Side-chain replacements in a minibinder against a DUF4268 domain-containing protein

The site on this DUF4268 domain-containing protein, from the Terrabacteria group, posed a mixed chemical problem. Its strands and loops presented aromatic rings among acidic and basic side chains, so a partner had to cover nonpolar surface without stranding charges away from water. The binder was a helical protein of 65 residues. All structures and outcomes were computed, and none was measured in a laboratory.

Target sequence: MAARGKGVGVLTRRDFFGDLADAARRQLPVERQEFETRQTMNLLKVHYGANYRIHYEIWINAEKQQIEVGLHFEDGPASTARLLTHFDAAILEIKHELGAQVELERWTLSWGHLFELHEVEPLTPLFAEQLAGRLVRFIDVLQPMLEEGYELGLAPRTPHPSTFHERFRGRGRRG

Starting binder: MEYKEIFLRSSRDKQKRVLSRLIDDYFEDDPEAIEALNEILEDPTDEKIEEFFNKFGDELEEILV

Backbone model:
Amino acid sequence: MAARGKGVGVLTRRDFFGDLADAARRQLPVERQEFETRQTMNLLKVHYGANYRIHYEIWINAEKQQIEVGLHFEDGPASTARLLTHFDAAILEIKHELGAQVELERWTLSWGHLFELHEVEPLTPLFAEQLAGRLVRFIDVLQPMLEEGYELGLAPRTPHPSTFHERFRGRGRRG
Amino acid sequence: MEYKEIFLRSSRDKQKRVLSRLIDDYFEDDPEAIEALNEILEDPTDEKIEEFFNKFGDELEEILV
Repeated sequence: MAARGKGVGVLTRRDFFGDLADAARRQLPVERQEFETRQTMNLLKVHYGANYRIHYEIWINAEKQQIEVGLHFEDGPASTARLLTHFDAAILEIKHELGAQVELERWTLSWGHLFELHEVEPLTPLFAEQLAGRLVRFIDVLQPMLEEGYELGLAPRTPHPSTFHERFRGRGRRG
Repeated sequence: MEYKEIFLRSSRDKQKRVLSRLIDDYFEDDPEAIEALNEILEDPTDEKIEEFFNKFGDELEEILV
């Protein structure tokens, strides 16, 4: 007895996020494939253009045993408030396209997000593909609305300056 | 200090979400901050949270404002 499940693709978080980002890139139309990513241990961010503070993300929230898929507004309270109003005006269309489970929330004065929650599952390539599918749907539906927001001046295309981030130029060394 | 007071009036669940996100995103290269945040997550109190905001106030203002 006691064959162990081996070789089933339970991935490290790093490889899981890599697979997820690769799958999302492949599923997107070519004009959306040029996004940048940033990873931490539990967080994958995806953004277009220079304003990395407004980004899509997959967050493995160990505290709550949940995974969030979302679009985050984190470039200061004024742009966050304006973007929240902008997306709220379209919330019925967004729920129609993405599902009723998608919610828009002000998280802090400076942070807002439009998001959905998933239960944590083993971090397999199949699960990465499933979450990538949702990320792709978020991008497909929300990125045109976000670009309209930039055109209307609701958020800057470059992030507000931050001395915190400027202290870690180059490769992002750890401390 | 408006954002600190709003934060302190939030539920413990929301506080833990924000603090967990700070660990995972903004303070990953600061072991002192990570240690303090983990101590709050293990046993949150207003006093620990205020101490963190006081000690890392400049960083938190740049992150949250």

Each mutant was made from the running best and compared with it. Replacements always refer to the binder.

1. R21F replaced an arginine in helix 2 that lay against target Leu43, Trp59, Trp107 and Trp111 and formed salt bridges with Glu57 and Glu74, near the like charge of Lys45. This binder was predicted to stick far worse than the running best. It could not be placed reliably on the target. Phenylalanine offered nonpolar surface but probably left the glutamates without a partner.

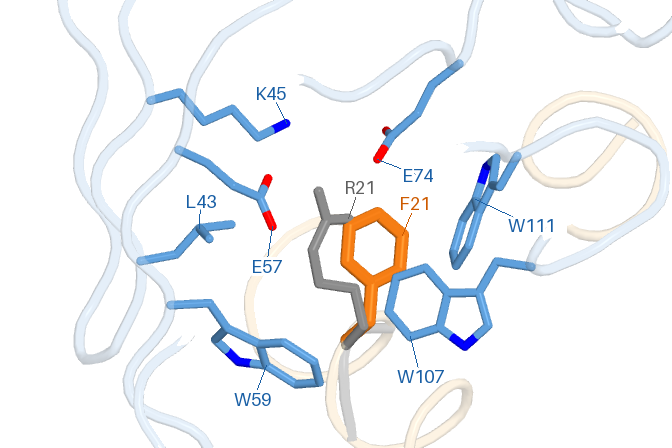
R21F overlaid on the earlier pose near Glu57, Glu74 and Trp111, with the old side chain gray, the new one orange and target residues blue. Only one of the repeated predictions is pictured each time, with dashes for its possible hydrogen bonds; the discussion ignores those that don't recur across predictions.

2. E28K reversed the charge of a loop glutamate that paired with target Arg38 and rested against Thr40. The complex was predicted to form about as readily. Lys28 kept the Thr40 contact without the salt bridge, suggesting that this ion pair contributed little.

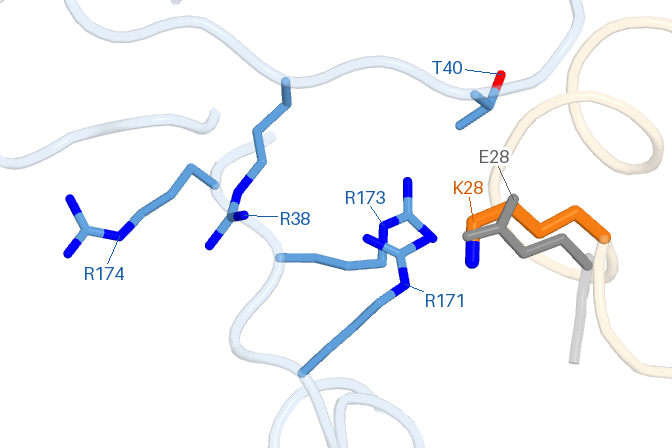
E28K with target Arg38, Thr40 and Arg171.

3. E28R put arginine in place of the same glutamate, beside target Arg38 and Thr40. The mutant was expected to bind much as before. Arg28 also retained only Thr40, while binder Glu59 gained contact with target Phe168. The position appeared indifferent to the sign of its charge.

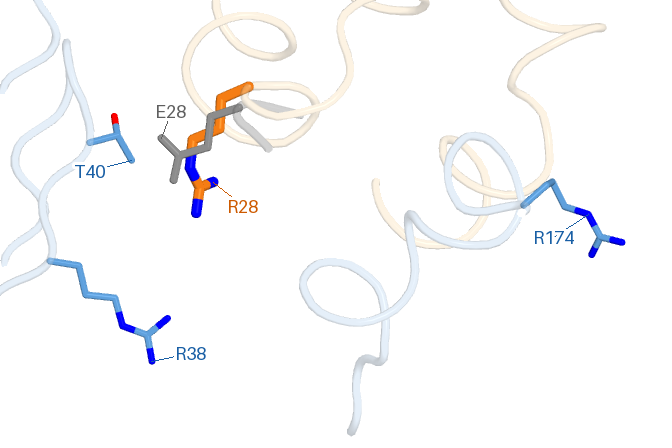
R28 from E28R with target Arg38, Thr40 and Arg174.

4. Y3H exchanged a helix 1 tyrosine that only grazed target Leu109. Predicted binding was essentially unchanged. His3 made no persistent target contact, and there had probably been little to lose.

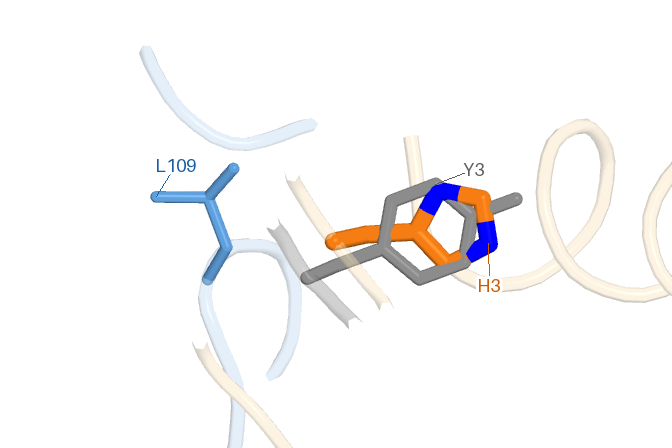
Y3H with target Leu109.

5. Y3F and D24K were made together. Tyr3 grazed target Leu109, while Asp24 in helix 2 hydrogen-bonded to Asn42 and Trp59 and, through a backbone bond, to Thr40. The mutant was predicted to stick far worse, and no dependable binding mode emerged. Lysine cannot accept hydrogen bonds as aspartate does, making D24K the likelier cause, although it was not tested alone.

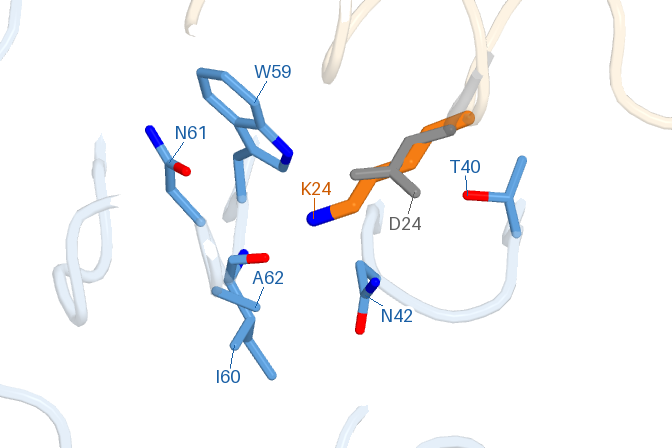
D24K overlaid on the earlier pose near target Thr40, Asn42 and Trp59.

6. L64F enlarged a helix 4 leucine that touched target Trp111 and made a backbone hydrogen bond with Ser110. The complex was predicted to form more readily, and this mutant became the running best. Phe64 kept both interactions and also lay against Ser110, while binder Arg21 gained a hydrogen bond to target His55. The broad ring probably covered this loop more fully.

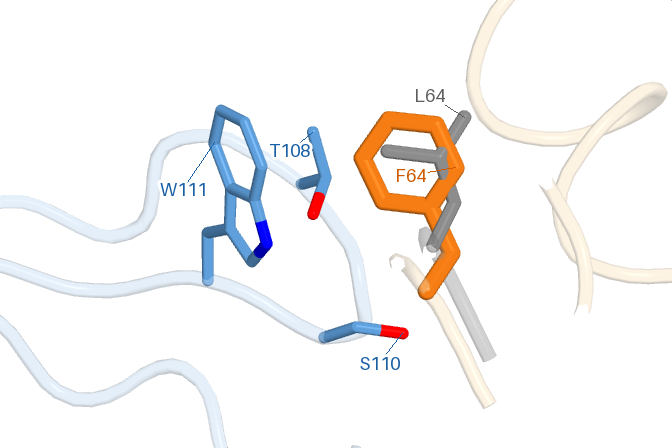
L64F with target Thr108, Ser110 and Trp111.

7. D24L and E59Y replaced the aspartate bonded to target Thr40, Asn42 and Trp59 and a helix 4 glutamate resting on Phe164. The mutant was expected to bind far worse. The binder shifted, bringing Leu24 against target Arg38, Gln39, Thr40, Leu43 and Lys45, while Tyr59 touched Phe164 and Phe168. Binder Ile6 lost target Leu109. The aspartate's hydrogen bonds may have held the binder in register, but neither replacement was isolated.

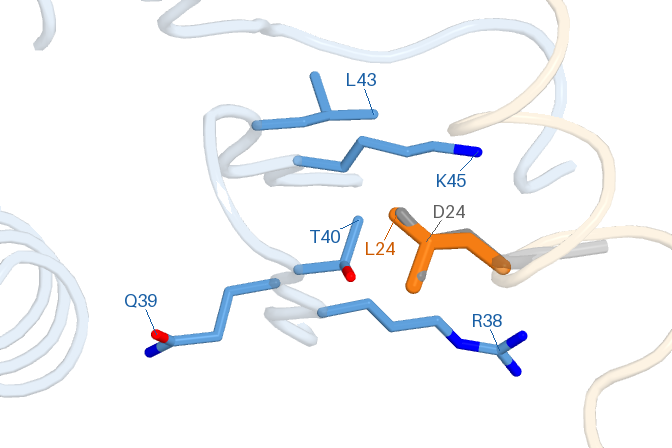
D24L near target Arg38, Thr40 and Leu43, with the old binder overlaid on the new pose.

8. E28W and I63Y introduced aromatic rings where Glu28 touched target Thr40 and Ile63, in helix 4, touched Trp111. Together they made predicted binding far weaker. Trp28 kept Thr40 and Tyr63 reached both Trp111 and Phe164, but binder Val18 lost target Thr108 and Trp111, and binder Arg21 lost His55. The added bulk may have displaced helix 2, though either ring could have been responsible.

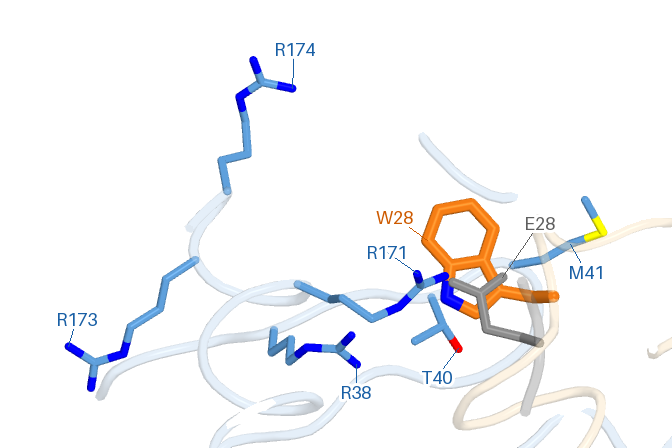
E28W with target Arg38, Thr40 and Met41.

9. E2S shortened a helix 1 glutamate that lay just within reach of target Leu109. This binder was predicted to stick about as well as the running best. Ser2 had no lasting target contact, consistent with a peripheral position.

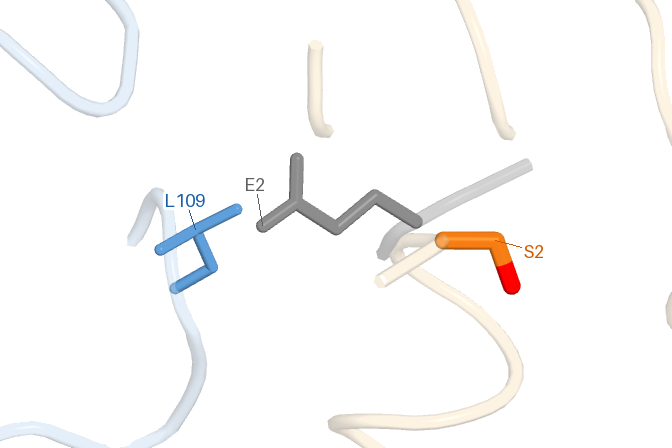
E2S with target Leu109.

10. I6F replaced a helix 1 isoleucine that rested against target Leu109. The complex was predicted to form far more readily, and the replacement was carried forward. Phe6 extended across target Arg106, Thr108 and Leu109. Binder Tyr3 settled against Leu109, Lys14 paired with target Glu105, and Phe64 reached target Thr108. The ring probably seated the binder more closely along this stretch, outweighing losses that included hydrogen bonds to target His55 and Glu74.

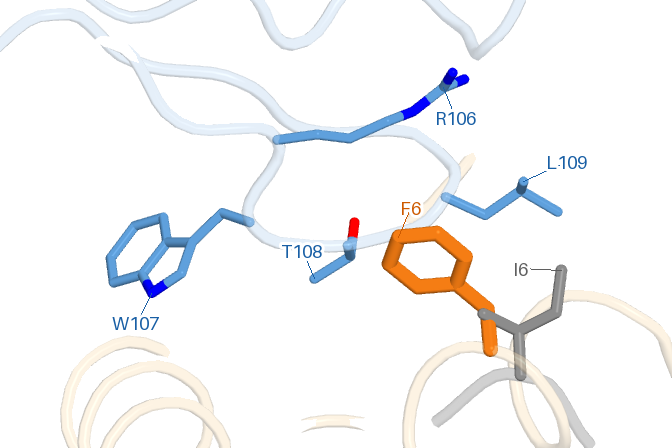
I6F with target Arg106, Thr108 and Leu109.

11. S20D and R21I altered neighbors in helix 2. Ser20 touched target Trp59, and Arg21 lay among the tryptophans, paired with Glu57 and Glu74. The mutant was expected to bind far worse, and its placement was unreliable. Losing the arginine plausibly sufficed, as with R21F, but the new aspartate may also have been unfavorable near the target's acidic groups.

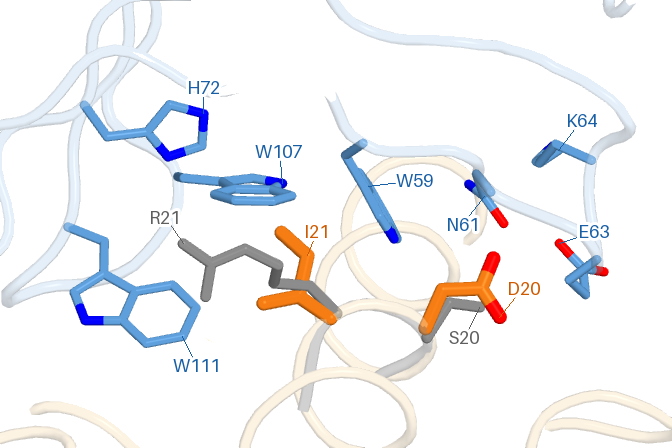
R21I and S20D overlaid on the earlier pose near target Trp59, Glu63, Trp107 and Trp111.

12. R21P alone removed the arginine that contacted the target's tryptophans, Glu57 and Glu74. Predicted binding became far weaker, again without a credible arrangement of the complex. Like phenylalanine and isoleucine, proline supplied no positive charge, and it may additionally have distorted helix 2.

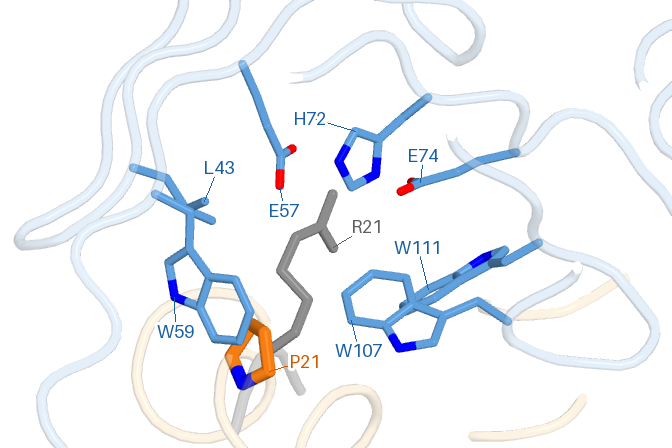
R21P overlaid on the earlier pose near target Glu57, Trp59 and Glu74.

13. D13N neutralized a helix 2 aspartate that formed a salt bridge with target Lys64. This binder was predicted to stick about as well as the running best and was not retained. Asn13 only brushed Lys64, and binder Phe64 lost some contact with target Ser110. The salt bridge appeared dispensable, perhaps because water competed for both charges.

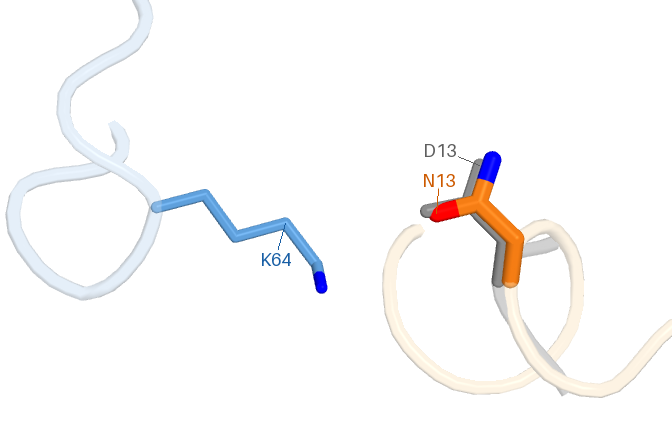
D13N with target Lys64.

14. D13N was combined with L41K, changing the partner of target Lys64 and a helix 3 leucine that grazed target Glu63. The complex was predicted to form more readily, and both replacements entered the running best. Asn13 made no stable target contact, whereas Lys41 formed a salt bridge with Glu63. Binder Asp25 gained a backbone hydrogen bond with target Arg38, and binder Glu62 lost its pairing with target Arg167. Since D13N alone had been neutral, the lysine probably supplied the gain.

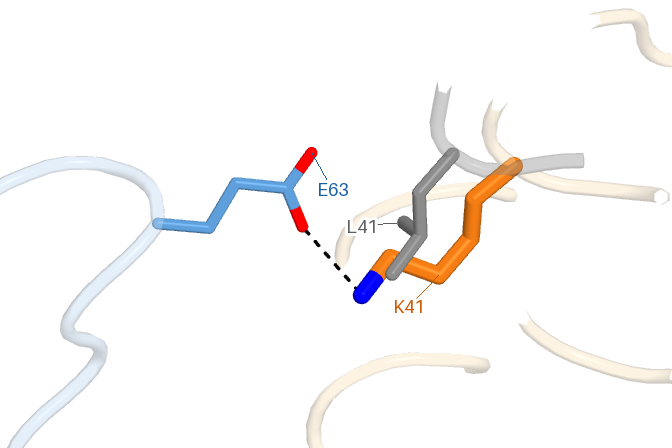
L41K with target Glu63.

15. F64S removed the ring lying against target Thr108, Ser110 and Trp111. The mutant was expected to bind far worse. Ser64 made backbone hydrogen bonds with Ser110 and Trp111 but provided none of the packing. Polar contacts apparently could not substitute for nonpolar coverage here.

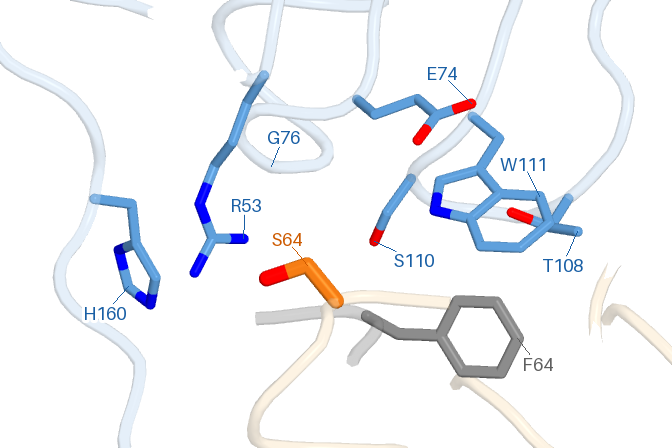
F64S with target Thr108, Ser110 and Trp111.

16. R17S and F64V shortened Arg17 in helix 2, which paired with target Glu68 and Glu105 and touched Trp107, and Phe64, which covered Thr108, Ser110 and Trp111. Together they made predicted binding far weaker. Ser17 formed no salt bridge and made only glancing contacts, while Val64 kept just the backbone bond with Ser110. Both losses were plausible causes, and their shares could not be separated.

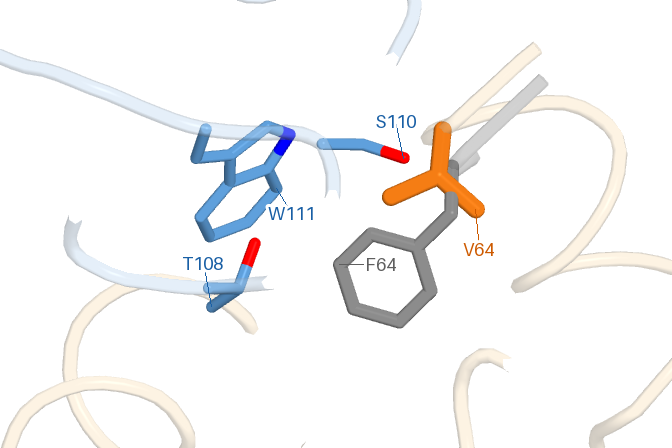
F64V with target Thr108, Ser110 and Trp111.

17. F27S replaced a loop phenylalanine that had no consistent contact with the target. This binder was predicted to stick far worse than the running best. Ser27 had none either, so direct contacts did not explain the result. However, binder Asp25 lost target Arg38 and binder Glu28 lost target Thr40, suggesting that the ring had supported the binder's own loop.

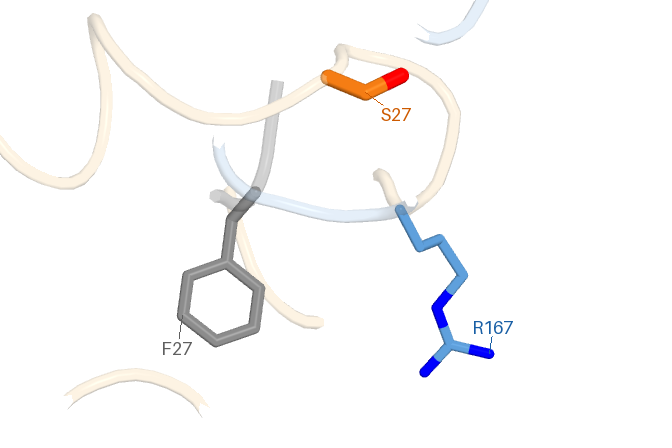
F27S near target Arg167, with the old binder overlaid on the new pose.

18. K41L and F64L restored the starting leucines in place of the lysine paired with target Glu63 and the ring over Thr108, Ser110 and Trp111. The complex was predicted to form far less readily. Leu41 merely grazed Glu63, and Leu64 touched Thr108 and Trp111 but lost Ser110. Binder Arg17 also lost target Trp107. The result agreed with the earlier gains at both positions without apportioning the loss.

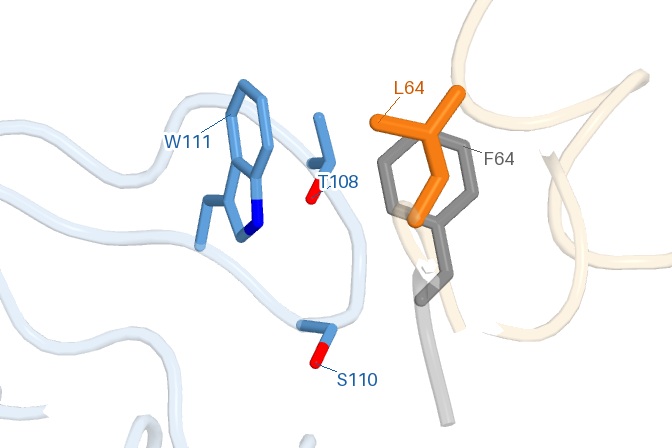
F64L with target Thr108, Ser110 and Trp111.

The best design overall was mutant 14, carrying I6F, D13N, L41K and L64F. It was predicted to bind far better than the starting design, and its interface was modelled with confidence.

Final binder: MEYKEFFLRSSRNKQKRVLSRLIDDYFEDDPEAIEALNEIKEDPTDEKIEEFFNKFGDELEEIFV

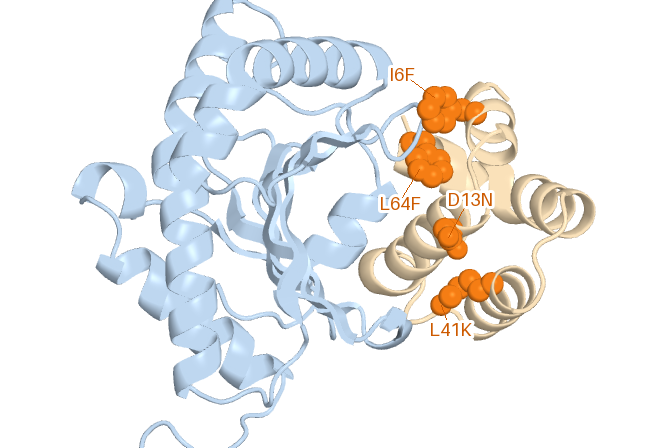
The whole final complex, with the target pale blue, the binder pale orange and side chains that differ from the start as orange spheres.

The predictions favored a binder centered on helix 2, with Arg21 supplying both a long side chain against the target's tryptophans and a positive charge for Glu57 and Glu74. They also supported keeping binder Arg17 near target Glu68 and Glu105, and the hydrogen-bond acceptor Asp24 near target Asn42 and Trp59, although these were changed only in double mutants. Phenylalanine was preferred at binder positions 6 and 64, covering the target stretch from Arg106 to Trp111, and lysine at binder position 41, opposite target Glu63. Binder positions 2, 3, 13 and 28 tolerated the single replacements tried.

The predictions disfavored uncharged residues at binder position 21, smaller side chains at 64, and the combination of added rings at 28 and 63. They also favored retaining binder Phe27, which appeared to support the interface without being part of it.